# Mutating a minibinder against methyltransferase type 11

The target is a bacterial methyltransferase type 11.

Target sequence: MLAERRRLSRKHLVGEGVEVGALHHPMELGERARVRYVDRMDVEGLRAHYPELRAYDLVPVDVVDDGEKLGTLPDGSLDFVVANHFLEHTENPLGTIRNHLSKVKVDGVAYFAIPNRDHSFDRERALTPFDHLVRDDVEGPAWSRFDHFREWARYVERIDDPQAIEAQARRLAEANYSIHFHVWDANSFADFLDRACIHLGGSFEVREFALNQTEVIAVLARTEKPAAPRRSWTPEPAARGLRRLAARIRSAIVR

Starting binder sequence: MSLREALARVKTEEDFVAFLREQKREGRLIFIPPGDVPALYAMAQAYIAGRISEERFAEAFEVYE

This is the structural model for those sequences.
Amino acid sequence: MLAERRRLSRKHLVGEGVEVGALHHPMELGERARVRYVDRMDVEGLRAHYPELRAYDLVPVDVVDDGEKLGTLPDGSLDFVVANHFLEHTENPLGTIRNHLSKVKVDGVAYFAIPNRDHSFDRERALTPFDHLVRDDVEGPAWSRFDHFREWARYVERIDDPQAIEAQARRLAEANYSIHFHVWDANSFADFLDRACIHLGGSFEVREFALNQTEVIAVLARTEKPAAPRRSWTPEPAARGLRRLAARIRSAIVR
Amino acid sequence: MSLREALARVKTEEDFVAFLREQKREGRLIFIPPGDVPALYAMAQAYIAGRISEERFAEAFEVYE
Repeated sequence: MLAERRRLSRKHLVGEGVEVGALHHPMELGERARVRYVDRMDVEGLRAHYPELRAYDLVPVDVVDDGEKLGTLPDGSLDFVVANHFLEHTENPLGTIRNHLSKVKVDGVAYFAIPNRDHSFDRERALTPFDHLVRDDVEGPAWSRFDHFREWARYVERIDDPQAIEAQARRLAEANYSIHFHVWDANSFADFLDRACIHLGGSFEVREFALNQTEVIAVLARTEKPAAPRRSWTPEPAARGLRRLAARIRSAIVR
Repeated sequence: MSLREALARVKTEEDFVAFLREQKREGRLIFIPPGDVPALYAMAQAYIAGRISEERFAEAFEVYE
């Protein structure tokens, strides 16, 4: 796992950037990269909210900000944004991609690693449909938020009693606990990125897509095109590009 | 001590934090992604409460070995 992350880091992460949600496992960087660490609270707050983090040495938090929005960072100011095992915790992944890309320069990159459902504790959970994620971006995520906490209680915590599921989901939602809201495997994440590119007006291209043991890595490069506004947008089929990316992934999976 | 034996000794949330520290010290399970630690803690709570078996709890860690 680390060897592939190191290879891609040396290739793509050059200049000044940020890493979102690094916690105890910061991205290894080459000599030509500088990073600031972003999280939604400082280290002291993180340990209070997540007692389990007391087991680990955490990187300092240089910027306190919403990891989905990055609203305190100037637009077009960075060479890169890294968000490893973060996107599945976002309530609005499409909006998160839009926001991260808005913070990098043209030709700057957003680096994502996400868990592959086939090699995760999510393997009993349904893959998240693209239309679900469009609705999260267009309407906001409130429509499905509580159902995600029920899924977590049922399939991750393995609670079988419906009343106990409801009670646990309520406790997690009230605590704003960091769960996996959304679920992908390698094929569905590739399809998601191709459709996300259309949804976001061609504002990025997929520069890297790698299977890395239990995770899927994608490097998105910002283009000159602005992201599409948040609205009901019906994408045109990108059949040629979509088939090519999906075919590469199917070939990698078979191997 | 095996991973299974170490997990079997987890009886409280503090035992689980101590288990994570020990695995780190032993150079095991060092690639637990940040986002997965809350998930594993929730499963530890389920195990402590008797909602999942020791076998099911141990399975959650197989992907990190």

Every verdict on binding comes from a computed assessment of a modelled structure, not from measurement.

## Trial 1: V17I, P33Q, V37L

How do these three mutations compare with the starting binder?

Prediction: The variant ranks higher and becomes the baseline. In the binder's helix 2, I17 reaches target P51, while loop residue Q33 adds a hydrogen bond to target R5. In helix 3, L37 trades target E52 for H24. No single mutation can take the credit.

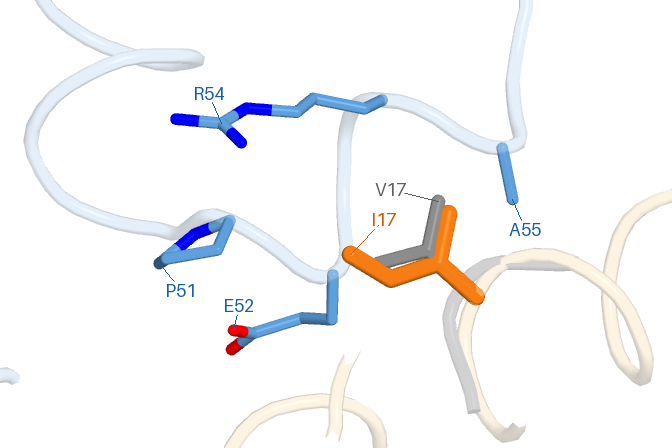
V17I beside target P51, E52, R54 and A55, with the old side chain gray, the new orange and target residues blue. Here and below, any dashes link polar atoms that lie close in one sampled model; the text follows the consensus of the predictions, so the two can differ.

## Trial 2: G35H, P38V, A46E

What follows from these changes along helix 3?

Prediction: They are harmful, and the baseline stays. H35 hydrogen-bonds to target H85 but loses glycine's backbone bonds to target H89 and H180. V38 loses target W152, and E46 puts a negative charge near target E157, probably causing repulsion.

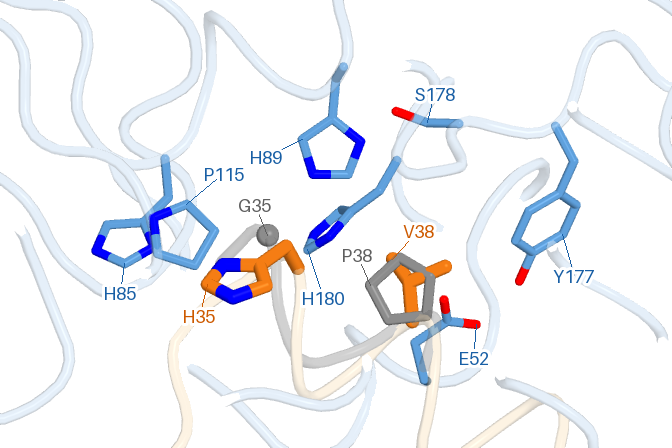
G35H and P38V with target H85, H89, Y177 and H180.

## Trial 3: I30P, A39G, R56Y

Where does this combination rank?

Prediction: It ranks higher and is carried forward. Y56, in helix 4, hydrogen-bonds to target E124 and removes a positive charge near target R158, plausibly easing repulsion. P30 keeps the backbone bond to target H25, while G39 gives up most packing against target F121 and W152.

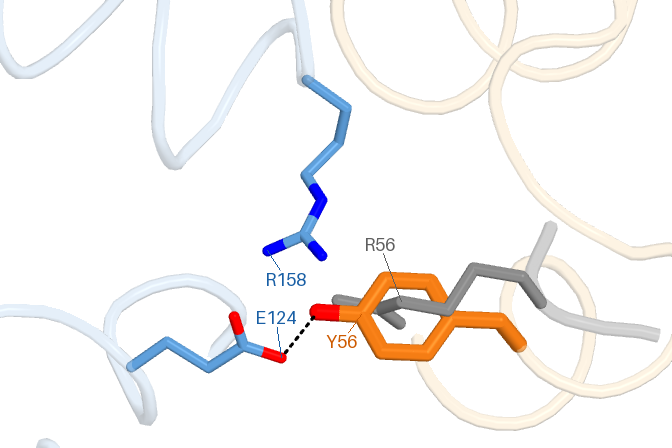
R56Y with target E124 and R158.

## Trial 4: F31K, A42R

Do two added positive charges help or hurt?

Prediction: The pair is helpful and joins the baseline. Where alanine merely touched target E157, R42 forms a salt bridge, also hydrogen-bonding to target Y177 and packing against W152. K31 exchanges contact with target L2 for a hydrogen bond to Q213. Either mutation could contribute.

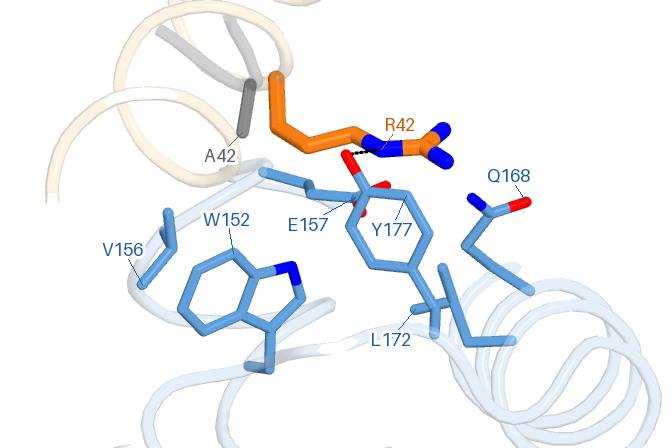
A42R among target W152, E157 and Y177.

## Trial 5: L20F, M43L

What happens when two hydrophobic residues change shape?

Prediction: The design ranks far lower and is dropped. L43 still meets target F121, but F20 loses target A55, and nearby binder I17 loses target P51 and R54. The bulkier ring may unsettle helix 2.

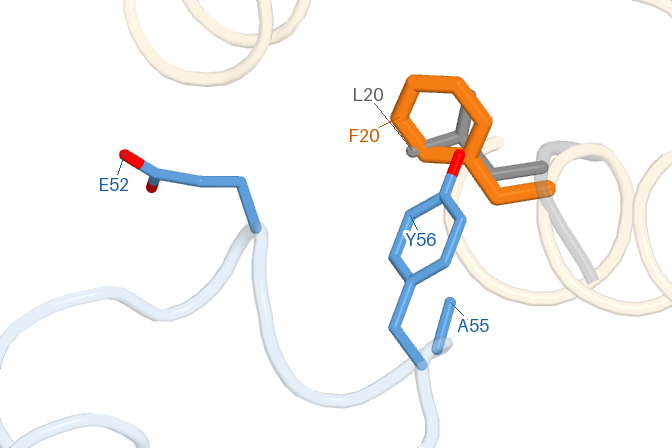
L20F beside target E52, A55 and Y56.

## Trial 6: L20F, R42Q, R51F

How does L20F fare alongside two arginine replacements?

Prediction: This is a far poorer predicted binder, and its placement is too uncertain to assign contacts. Glutamine cannot reproduce R42's salt bridge to target E157, nor phenylalanine R51's hydrogen bond to that residue's backbone. Those losses may matter, as may L20F.

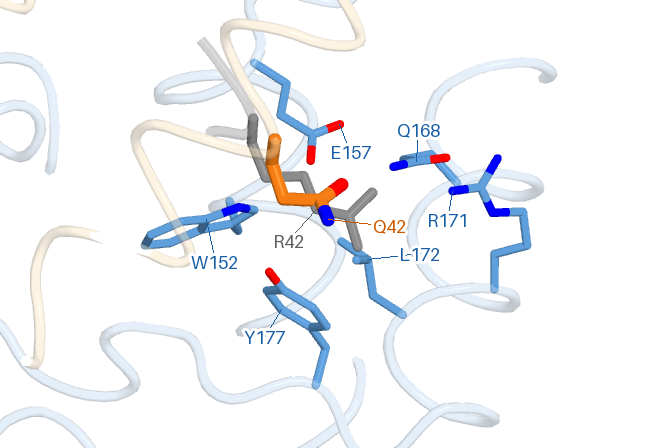
R42Q with target W152, E157 and Y177.

## Trial 7: G35S

What does one small side chain do at position 35?

Prediction: It is very harmful. Serine gains hydrogen bonds to target H85 and E88 and keeps the backbone bond to H180, but loses the one to H89. Glycine probably lets the start of helix 3 settle against these histidines in a way that side chains disturb.

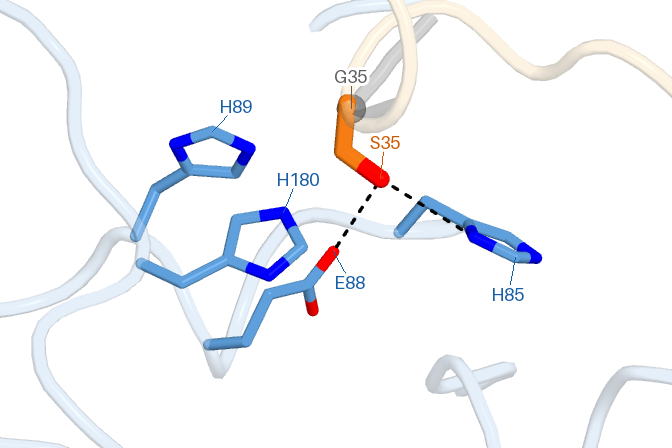
G35S among target H85, E88, H89 and H180.

## Trial 8: R51E, I52H

How does the loop after helix 3 respond to this pair?

Prediction: The variant falls far below the baseline. H52 still meets target R158, but E51 loses arginine's hydrogen bond to the target's E157 backbone and its packing against R158 and I159. A negative charge probably suits the neighborhood of E157 poorly.

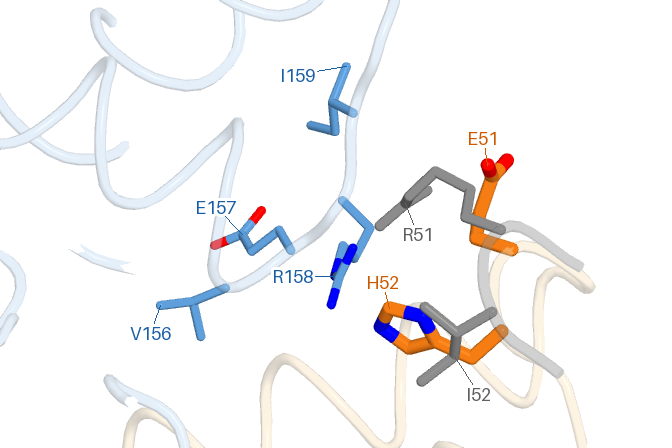
R51E and I52H beside target E157, R158 and I159.

## Trial 9: Y64W

Does a larger aromatic near the binder's end matter?

Prediction: Yes, it ranks far lower. Y64 only grazes target F121, and W64 only brushes target T214. Binder Q33 loses its hold on target H25, but the local contacts do not explain so large a drop.

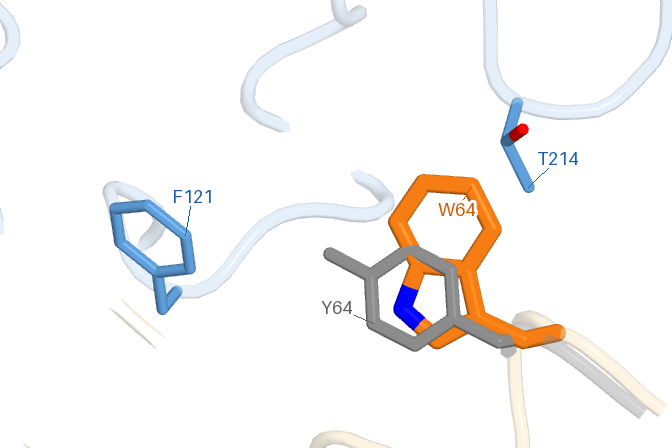
Y64W with target F121 and T214.

## Trial 10: R21F

What is the effect of replacing this helix 2 arginine with a ring?

Prediction: The mutation is harmless, ranking about level, and is not kept. F21 still rests against target A55 but loses the hydrogen bond to the target's R54 backbone, suggesting that this bond is dispensable.

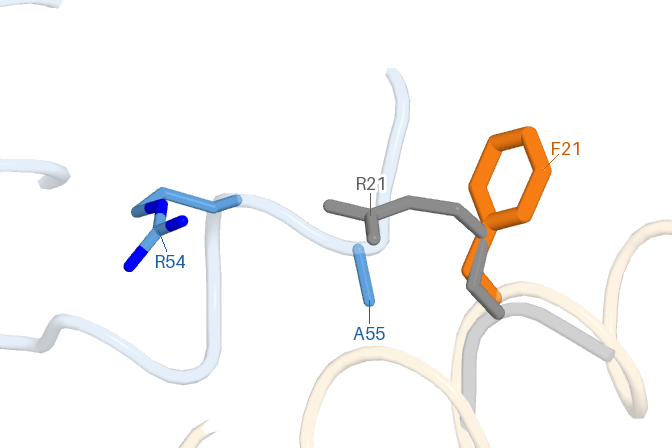
R21F beside target R54 and A55.

## Trial 11: G35M, G39A, R42G

How does redistributing helix 3's glycines affect the ranking?

Prediction: The design ranks far lower. A39 regains packing against target F121 and W152, but M35 loses both backbone bonds to the target's histidines, and G42 forfeits the links to target E157 and Y177. The losses probably outweigh the gain.

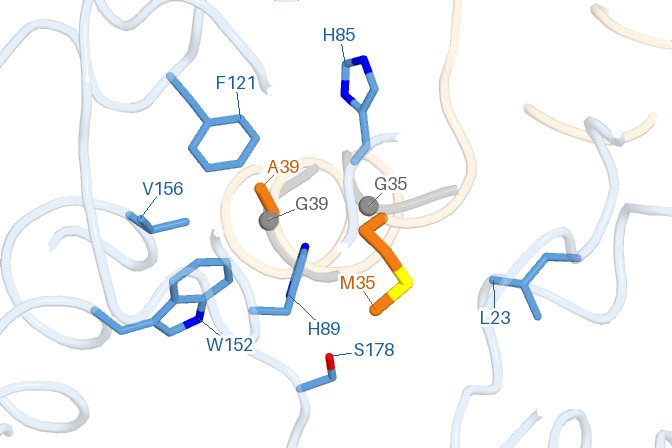
G35M and G39A with target H85, H89, F121 and W152.

## Trial 12: K24F, I32N, R51V

What comes of changing helix 2 and two loops together?

Prediction: The set is very harmful and yields no reliable binding arrangement. In the baseline, K24 pairs with target D57, I32's backbone bonds to target H24, and R51 holds the target's E157 backbone. Which replacement matters most is unresolved.

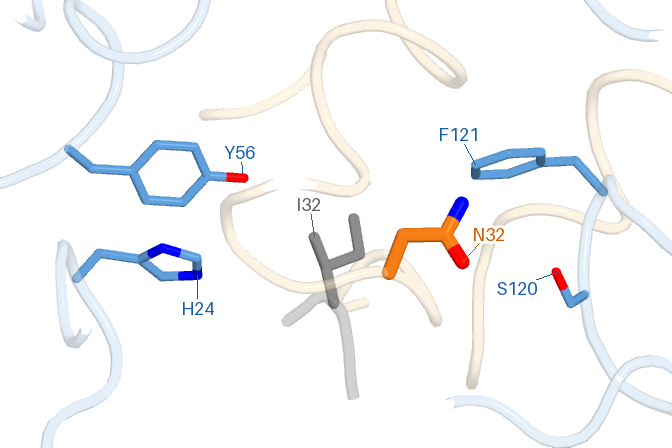
I32N, with the variant overlaid on the earlier design's pose, near target H24, Y56, S120 and F121.

## Trial 13: Q33S, L37V, P38D

Is this trio around the start of helix 3 helpful or harmful?

Prediction: It makes a far poorer predicted binder. S33 hydrogen-bonds to target H85 instead of R5 and H25, and V37 trades target H24 for E52. D38 loses proline's packing against target Y177 and places a charge among aromatic residues, where shedding water may be costly.

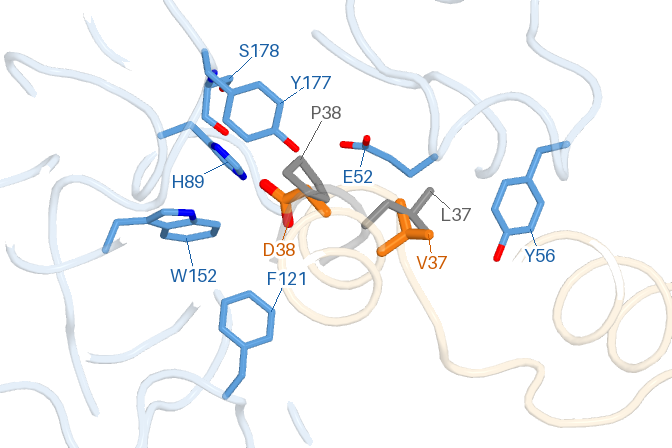
P38D and L37V with target E52, Y56, W152 and Y177.

## Trial 14: L20I, R21K, A60L

Where do two conservative swaps and a larger residue in helix 4 land?

Prediction: They rank lower and are set aside. I20 keeps leucine's partners, K21 loses the bond to the target's R54 backbone, and L60 gains contact with target F121. R21F lost that same bond harmlessly, so the contacts offer no clear explanation.

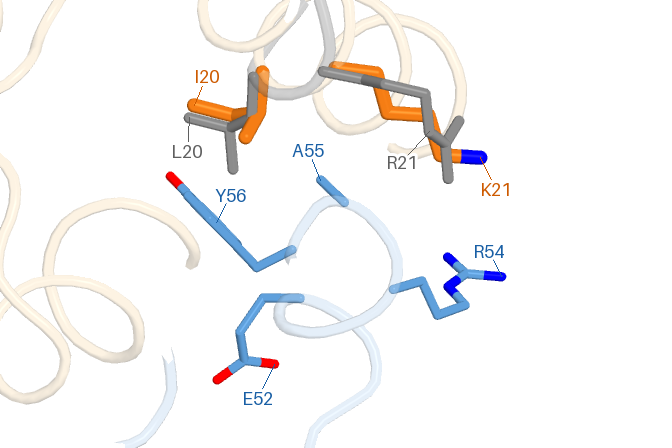
L20I and R21K beside target R54, A55 and Y56.

## Trial 15: P34Y, D36I

What happens with bulkier residues on either side of binder G35?

Prediction: The pair is very harmful. P34 nestles against target L23, H24 and H25, whereas Y34 meets target F121 instead. Position 36 makes little contact in either form. Binder K31 and I32 also lose their hydrogen bonds, suggesting that the binder shifts.

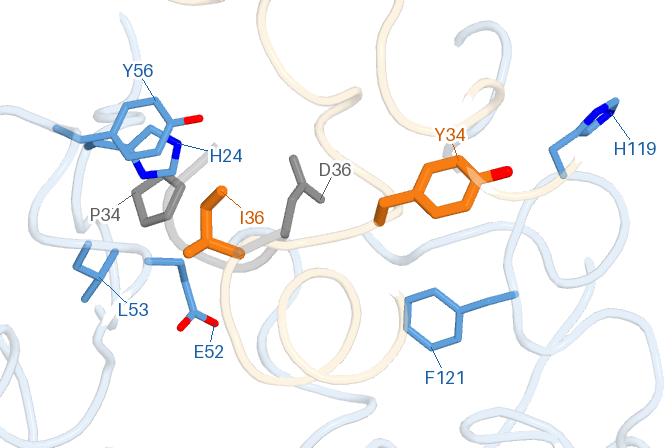
P34Y and D36I, with the old binder overlaid on the new pose, near target H24, E52 and F121.

## Trial 16: K24Y

How does tyrosine compare with a salt-bridging lysine?

Prediction: It ranks higher and becomes the baseline. Y24 gives up the salt bridge to target D57 but packs against both D57 and Y56. A broad ring may suit this target loop better than a flexible, charged chain.

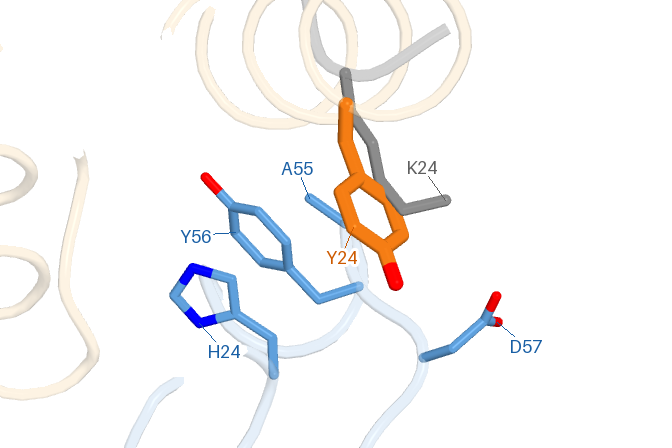
K24Y with target H24, A55, Y56 and D57.

## Trial 17: R42Y

And how does tyrosine compare with a salt-bridging arginine?

Prediction: It ranks lower, so R42 stays. Y42 adds packing against target W152 and L172 but loses the salt bridge to E157 and the hydrogen bond to Y177. Here the polar links appear to be worth more than extra packing.

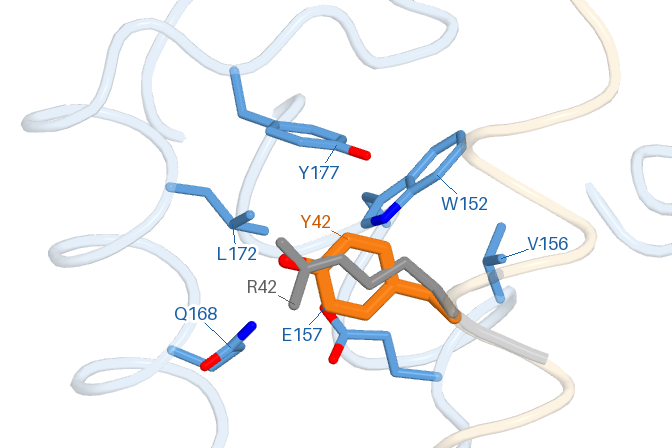
R42Y among target W152, E157, L172 and Y177.

## The resulting design

The best design comes from trial 16 and ranks far higher than the start, with a confidently predicted interface. It carries V17I, K24Y, I30P, F31K, P33Q, V37L, A39G, A42R and R56Y.

Final binder sequence: MSLREALARVKTEEDFIAFLREQYREGRLPKIQPGDLPGLYRMAQAYIAGRISEEYFAEAFEVYE

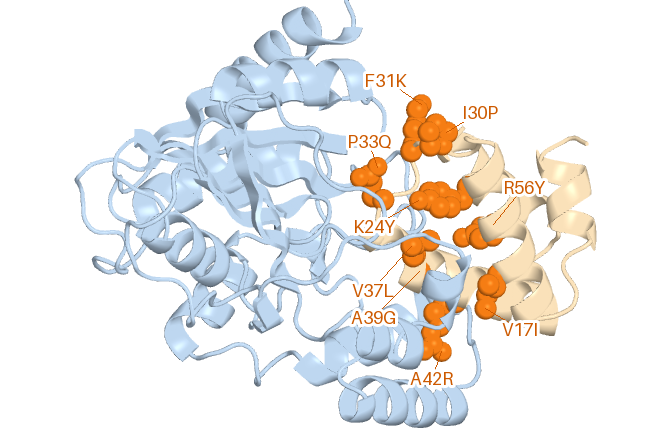
The whole final complex, with the target pale blue, the binder pale orange and side chains that differ from the start as orange spheres.

## What this target wants from a binder

The predictions favor a close fit to the target's histidines. The backbones of binder P30 and I32 bond to target H25 and H24, polar Q33 reaches target R5 and H25, and compact P34 rests on target L23 to H25. Binder position 35 favors glycine, whose backbone bonds to target H89 and H180.

Further along, the favored binder has nonpolar L37 and P38 against the target's tyrosines, and arginines at 42 and 51 engaging target E157. In helix 2, aliphatic I17 and L20 and aromatic Y24 cover the target's stretch from P51 to D57, while position 21 tolerates phenylalanine.

Single mutations support binder Y24, G35, R42 and, for unclear reasons, Y64 over tryptophan. The other preferences rest on combined mutations and are less certain. The predictions argue against any tested side chain at binder position 35 and, more tentatively, against aromatic bulk at 20 or 34 and acidic residues at 38, 46 or 51.